Biochemist: The target is a thioredoxin-like fold domain-containing protein from an Acidobacteriota bacterium, possibly just one domain of it. The binder is a nanobody.

Target sequence: MDAEVYPQQYVANFISEHFVPVKIHIKERPQDFGRFKAEWTPTLILAEPDGTERHRLVGYLPAEDFLAQIELGLAKAAFGRLQFEQARAAFQAVADKYLQTDAAPEAVYWAAVSGYKATSNPEFLKKGGSLLRDKWPNGEWAKKSSVWVS

Starting nanobody: QVQLVETGGGLVQAGGSLRLSCAASGRTSSSYAMAWFRQAPGTEREFVALINLNGKTYYADSVKGRFVISRDNDKNMAYLQMNSLKSEDTAIYYCGAARTTIYVGGYLLLPVDYWGQGTQVTVSS

A model of the two together, with the target as the first chain:
Amino acid sequence: MDAEVYPQQYVANFISEHFVPVKIHIKERPQDFGRFKAEWTPTLILAEPDGTERHRLVGYLPAEDFLAQIELGLAKAAFGRLQFEQARAAFQAVADKYLQTDAAPEAVYWAAVSGYKATSNPEFLKKGGSLLRDKWPNGEWAKKSSVWVS
Amino acid sequence: QVQLVETGGGLVQAGGSLRLSCAASGRTSSSYAMAWFRQAPGTEREFVALINLNGKTYYADSVKGRFVISRDNDKNMAYLQMNSLKSEDTAIYYCGAARTTIYVGGYLLLPVDYWGQGTQVTVSS
């Protein structure tokens, strides 16, 4: 697939495969789900059924980055529920699947934290910090994890 | 893990009413948004109604004004009151539970984590 061409069907397929879309009455929001792709300027809010917010995205992202943020948010929700092994696996999947997005280094960071919280094994932090230093050395997440590698 | 069991389906005359029940069991069943879906033969499963923990409800346009979703959190139950039934309401009705709701551009995306086995509703003319 040409990296500069990103088919709309890919986003629609992902959404329909993983979610059931429900039209809601928000007067300022578009009603056509199929038009939800990159030409929108979406606000994404991921929340628990009681209203607890777990992840938010404001503004436009290209389709791959947008999907990565959805999956990152789902992993953060599992983390917030203290489901640390589930969260670790979900963050790892984001990092693997969306390596070229800004979600990837953040997912590596939280996968490391999740693995540590699930097992009490500090090797998760050391491995995560080393990977962040090696692949994204100038990024925020490498800086935040720098104390894990020494 | 959550287990969902639907009851209350059956055969009913057009114009009649049925009440479906969904019993949820498991560790955190009261922490989920509860929804009803339906599927007729040869079609895709479609959304019917949703109720959040805060009491907010959403309905498909095709059932709005005729169906009422409700829940009893103390009993871990969700209900679907179906009134003024039509032949096109004939389907297998499924209860679903979702831990997460995502709001994007006038839509709510619902990752259904658990599905019930379904209950048949048949509306005769």

Where is the site?

Structural biologist: It covers the target's strands at Val20 to Lys23 and Thr43 to Ala47, plus neighbouring helices and loops. Numbering is sequential along each chain, not an antibody scheme. All structures and binding outcomes here are computed, not measured.

Biochemist: What does the nanobody edit Leu110Arg do?

Structural biologist: It is predicted to be severely damaging. Leu110, in CDR3, makes a backbone hydrogen bond with target Val20, but with arginine no reliable complex emerges. A long, charged side chain probably suits this nonpolar stretch poorly.

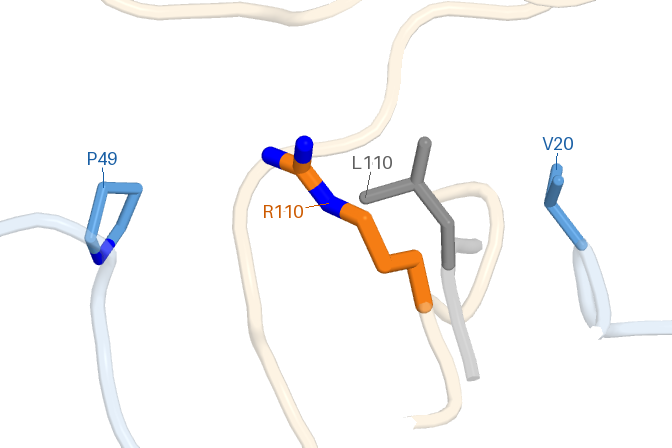
Leu110Arg near target Val20 and Pro49, with the old side chain gray, the new one orange and target residues blue. The close-ups each come from a single predicted structure, whose polar contacts are dashed; the text follows the consensus of the predictions, so the two can differ.

Biochemist: And Ala33Asn, in CDR1?

Structural biologist: The modelled interaction gets stronger, making this the current lead. Both side chains rest against target Pro49. Binder Thr101 loses a hydrogen bond to target Ala47, but binder Asn54 now touches target Asp50 and bonds to its backbone, so the benefit may be indirect.

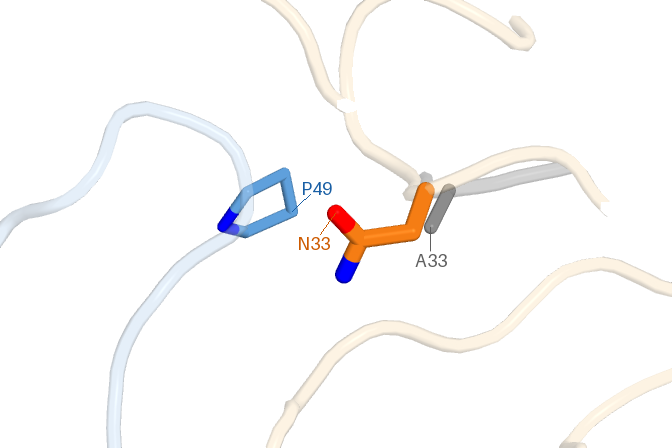
Ala33Asn beside target Pro49.

Biochemist: What about Asn52Leu, in CDR2?

Structural biologist: It is predicted to be tolerated, and the current lead stays. Asn52 only grazes target Pro49, while leucine finds no consistent partner. Binder Leu53 and Asn54 lose their bonds to target Pro49 and Asp50, perhaps offset by new contacts from binder Tyr58 and Arg99.

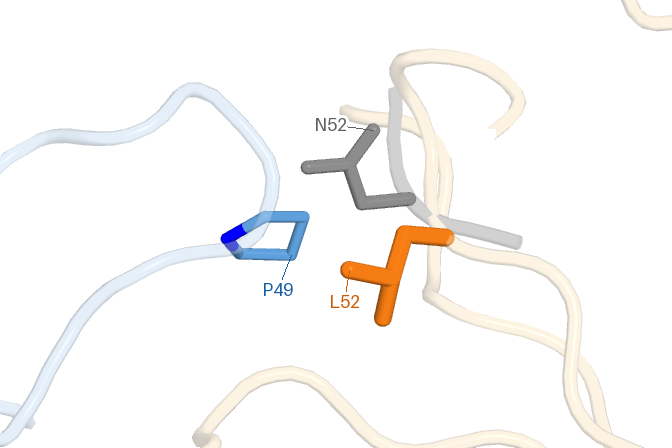
Asn52Leu near target Pro49.

Biochemist: How does Tyr103Leu fare in CDR3?

Structural biologist: The modelled interaction is essentially unchanged, so the edit is dropped. Leucine keeps tyrosine's backbone bond and nonpolar contact with target Ile45, and also reaches target Ile24. The ring seems dispensable.

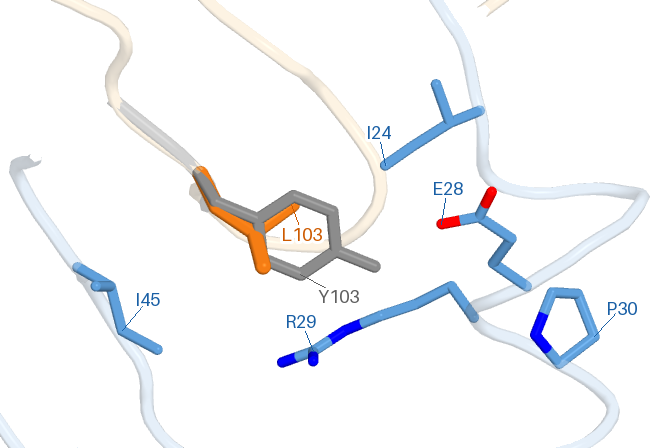
Tyr103Leu among target Ile24, Pro30 and Ile45.

Biochemist: Arg99Phe with Ile102Arg, both in CDR3?

Structural biologist: The modelled interaction gets far weaker, with no dependable binding arrangement. In the current lead, Arg99 forms a salt bridge with target Glu48, and Ile102 nestles against target Phe19, Leu44 and Leu46. Burying a charge there is a plausible cause, though neither edit is isolated.

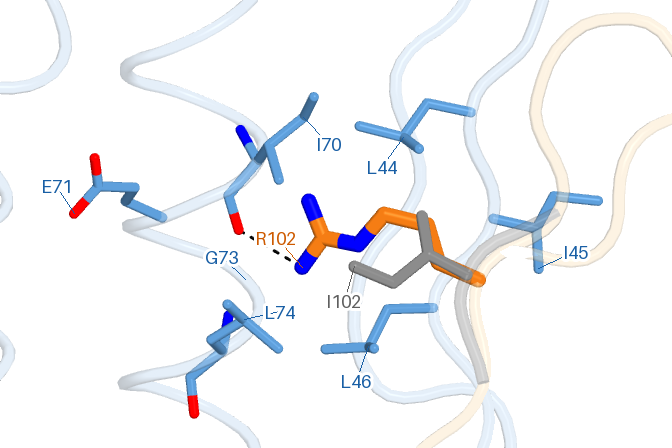
Ile102Arg near target Leu44, Leu46, Ile70 and Leu74.

Biochemist: What happens with Tyr103Arg and Tyr107Asn?

Structural biologist: The pair is predicted to be tolerated, without displacing the current lead. Arg103 loses the side-chain contact with target Ile45 but keeps the backbone bond. In CDR3, Tyr107 lies against target Lys23, whereas asparagine merely brushes it. Binder Gly105 gains a backbone bond with target Thr43, which may compensate for these losses and for Arg99's vanished salt bridge.

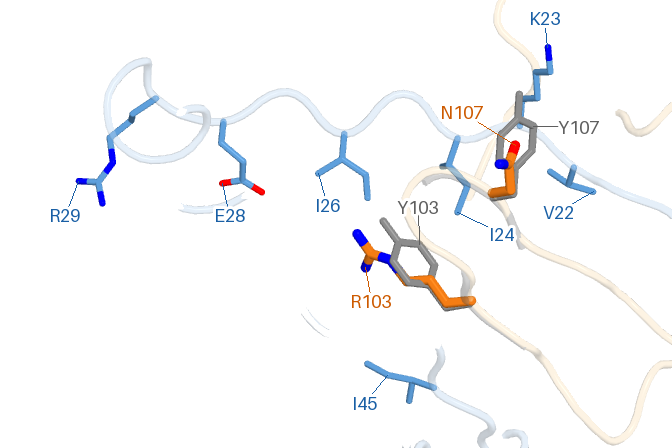
Tyr103Arg and Tyr107Asn near target Lys23, Ile24 and Ile45.

Biochemist: And Arg99Lys?

Structural biologist: Predicted binding holds level, and arginine stays. Lysine still lies against the like-charged target Arg81 but loses the salt bridge to target Glu48, suggesting that bridge contributes little.

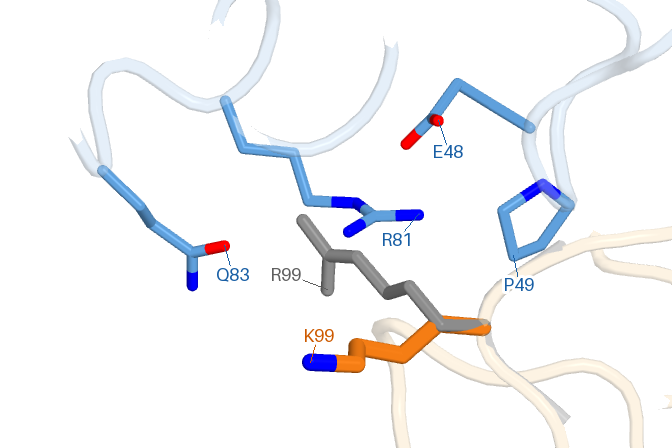
Arg99Lys near target Glu48 and Arg81.

Biochemist: What of Asn33Phe with Asn52Phe?

Structural biologist: Together they are predicted to be highly damaging. Asn33 touches target Pro49 and Asn52 skims it, but with the phenylalanines no convincing complex forms. The rings may crowd that loop, although either could be responsible.

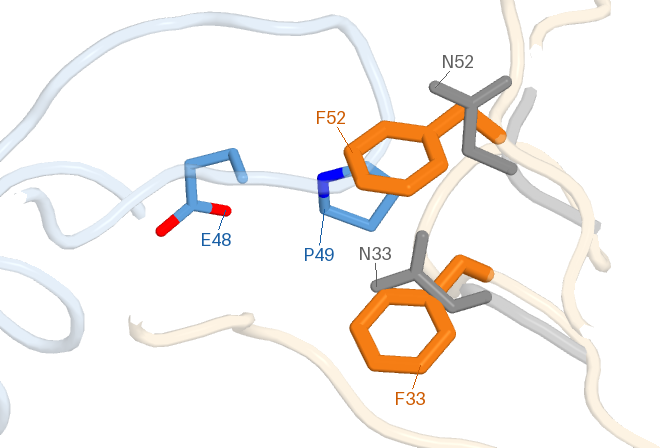
Asn33Phe and Asn52Phe near target Glu48 and Pro49.

Biochemist: Thr100Val with Leu110Ile, in CDR3?

Structural biologist: This is predicted to be advantageous, and both edits join the current lead. Thr100 touches target Leu46 and Leu74, while valine touches Leu46 and Ala47. Ile110 keeps the backbone bond with target Val20, and binder Arg99 loses its salt bridge. Replacing a hydroxyl with a methyl may suit the nonpolar surface, but the credit cannot be divided.

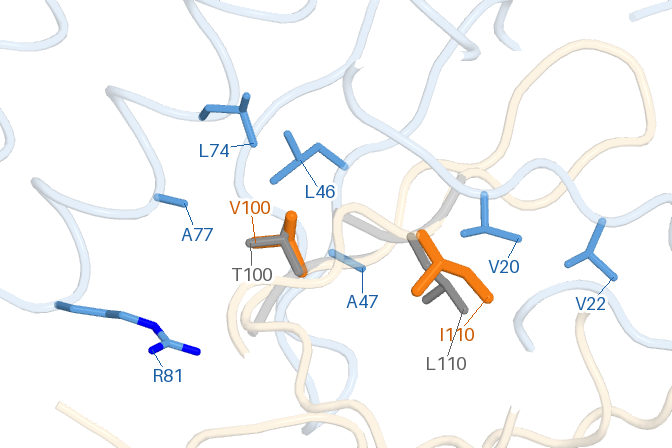
Thr100Val and Leu110Ile with target Val20, Leu46, Ala47 and Leu74.

Biochemist: How does Tyr103Leu do on this background?

Structural biologist: The modelled interaction is about the same, so tyrosine remains. Leucine trades side-chain contacts with target Pro30 and Ile45 for one with Ile24, and the backbone bond to Ile45 survives.

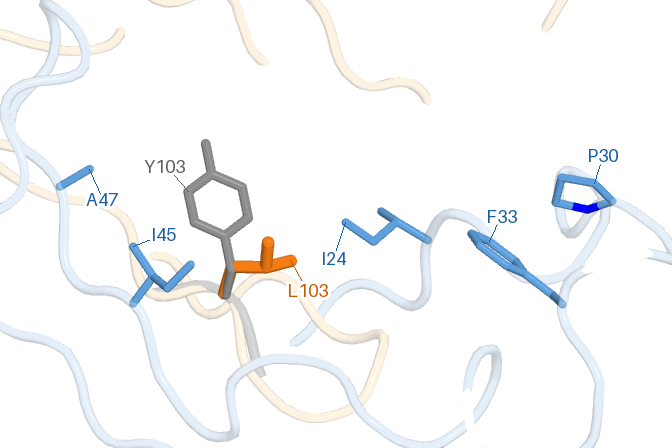
Tyr103Leu near target Ile24, Pro30 and Ile45.

Biochemist: And Leu109Ile, in CDR3?

Structural biologist: The modelled interaction gets weaker, and the edit is discarded. Leucine spans target Ile15, Phe19 and Pro21, but isoleucine reaches only Ile15. Binder Ile102 also loses target Phe19, and Ile110 loses its bond with target Val20. Branching closer to the backbone probably spoils the fit and shifts the loop.

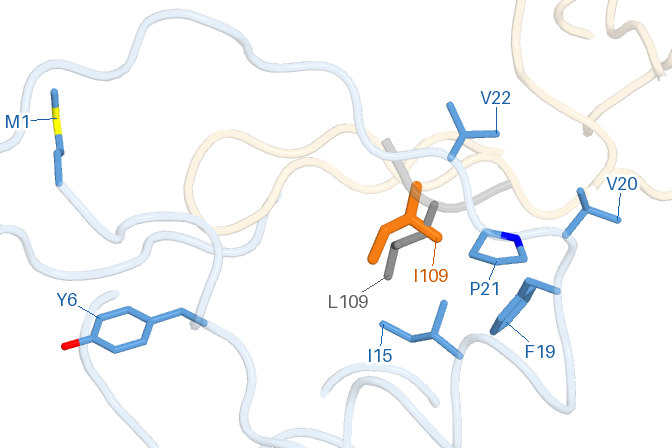
Leu109Ile beside target Ile15, Phe19 and Pro21.

Biochemist: What comes of Tyr32Gln with Tyr103Ser?

Structural biologist: They are predicted to be tolerated, leaving the current lead in place. CDR1 position 32 hardly reaches target Pro49 either way, and framework Trp115 loses contact with target Val20. Serine gives up tyrosine's contacts with target Pro30 and Ile45 yet retains the backbone bond, apparently this position's main contribution.

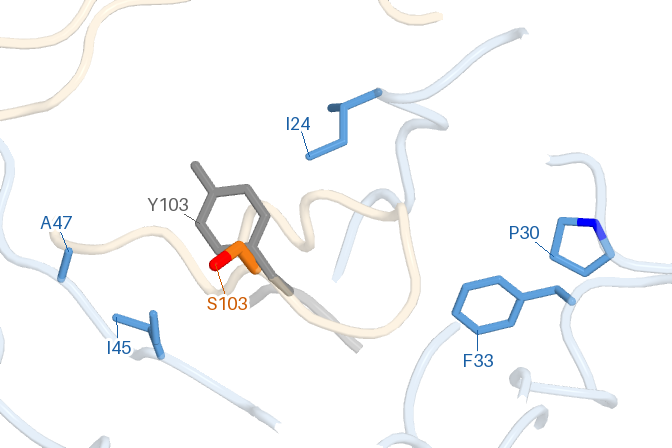
Tyr103Ser near target Pro30 and Ile45.

Biochemist: Ser31Glu, in CDR1?

Structural biologist: It makes no real difference to predicted binding and is not kept. Both residues only graze target Pro49, so the added charge seems to find no partner. Binder Trp115 again slips off target Val20.

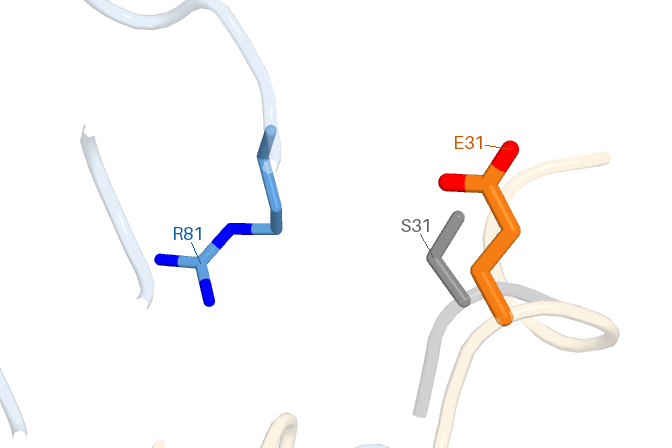
Ser31Glu shown with target Arg81.

Biochemist: What does Gly106Asn do in CDR3?

Structural biologist: The modelled interaction gets stronger, and this becomes the current lead. Asparagine preserves glycine's backbone bond with target Ile24 and adds a hydrogen bond to target Arg29. That may steady the loop, since binder Gly105 now bonds with target Thr43, while binder Val104 and Ile110 gain contacts with target Met1 and Val22, respectively.

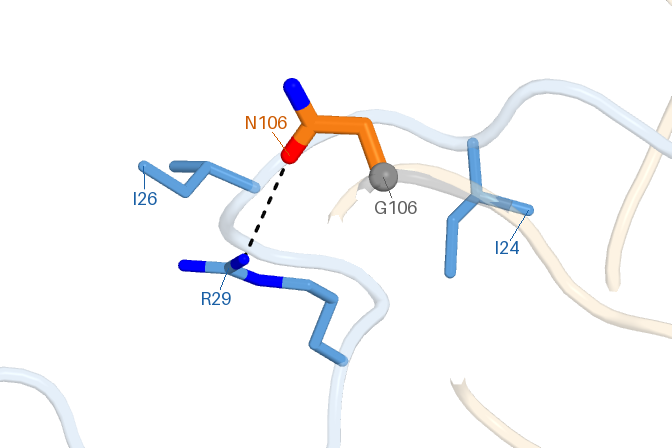
Gly106Asn near target Ile24 and Arg29.

Biochemist: And Asn52Leu with Leu108Ile?

Structural biologist: The combination is predicted to be damaging and is set aside. In CDR3, Ile108 keeps leucine's backbone bond with target Val22 and its contact with Ile24. Leu52 again lacks a consistent partner, and CDR2 loses its bonds to target Pro49 and Asp50. Those losses were tolerated with Asn52Leu alone on an earlier lead, so the contacts don't fully explain the decline.

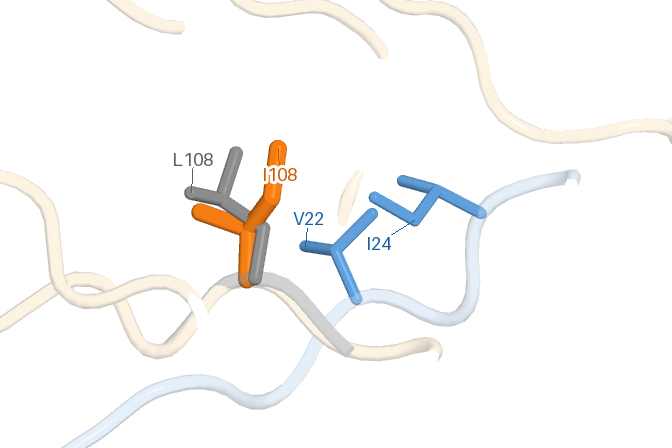
Leu108Ile beside target Val22 and Ile24.

Biochemist: What about Tyr58Ile with Leu108Pro?

Structural biologist: The modelled interaction gets much weaker. In CDR2, Tyr58 touches target Glu28 and bonds to its backbone, and isoleucine does neither. Proline has no backbone NH to donate, and position 108 loses its bond with target Val22 and its contact with Ile24. Binder Phe47 and Tyr103 lose contacts too. Disrupted strand pairing is a likely cause, but either edit may contribute.

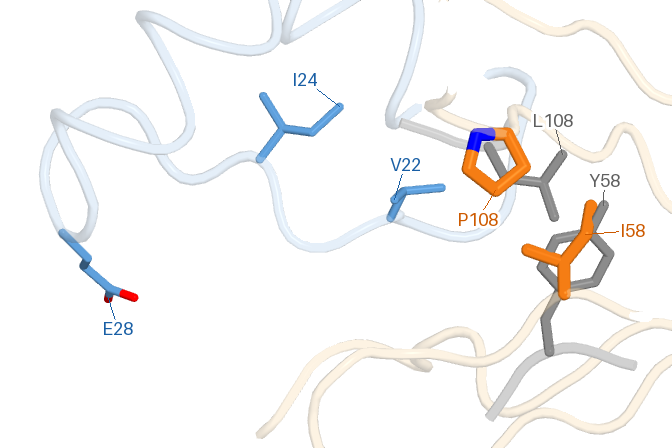
Tyr58Ile and Leu108Pro near target Val22, Ile24 and Glu28.

Biochemist: Which design comes out best overall?

Structural biologist: The one carrying Ala33Asn, Thr100Val, Gly106Asn and Leu110Ile. Its predicted binding is far stronger than the starting nanobody's, though the modelled interface is only moderately certain.

Final nanobody: QVQLVETGGGLVQAGGSLRLSCAASGRTSSSYNMAWFRQAPGTEREFVALINLNGKTYYADSVKGRFVISRDNDKNMAYLQMNSLKSEDTAIYYCGAARVTIYVGNYLLIPVDYWGQGTQVTVSS

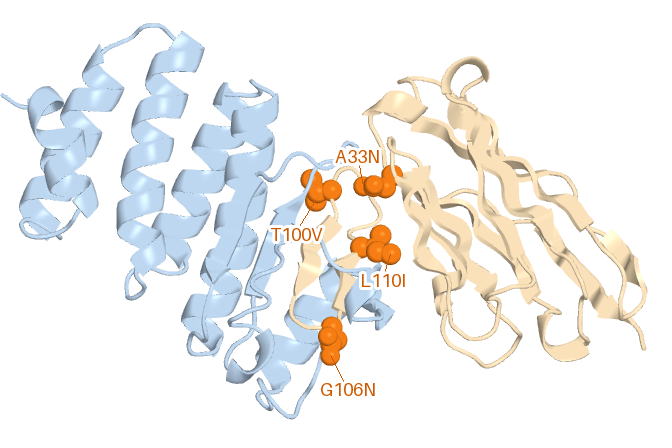
The whole final complex, with the target pale blue, the binder pale orange and side chains that differ from the start as orange spheres.

Biochemist: So what does this target want from a binder?

Structural biologist: The predictions favor a CDR3 that pairs backbone to backbone with the target's strands: binder positions 101, 103 and 105 with target Ala47, Ile45 and Thr43, and 106, 108 and 110 with target Ile24, Val22 and Val20. Around that, they favor aliphatic side chains at binder 100, 102 and 110, and leucine at 109 against target Ile15, Phe19 and Pro21. Asparagine suits 106, facing target Arg29, and 33, beside target Pro49. Binder 103 accepts varied side chains, and 31 and 32 appear peripheral.

They argue against arginine at binder 110 and isoleucine at 109. From paired edits, and so less certainly, they also disfavor charge at 102, phenylalanines at 33 and 52, proline at 108 and losing Tyr58.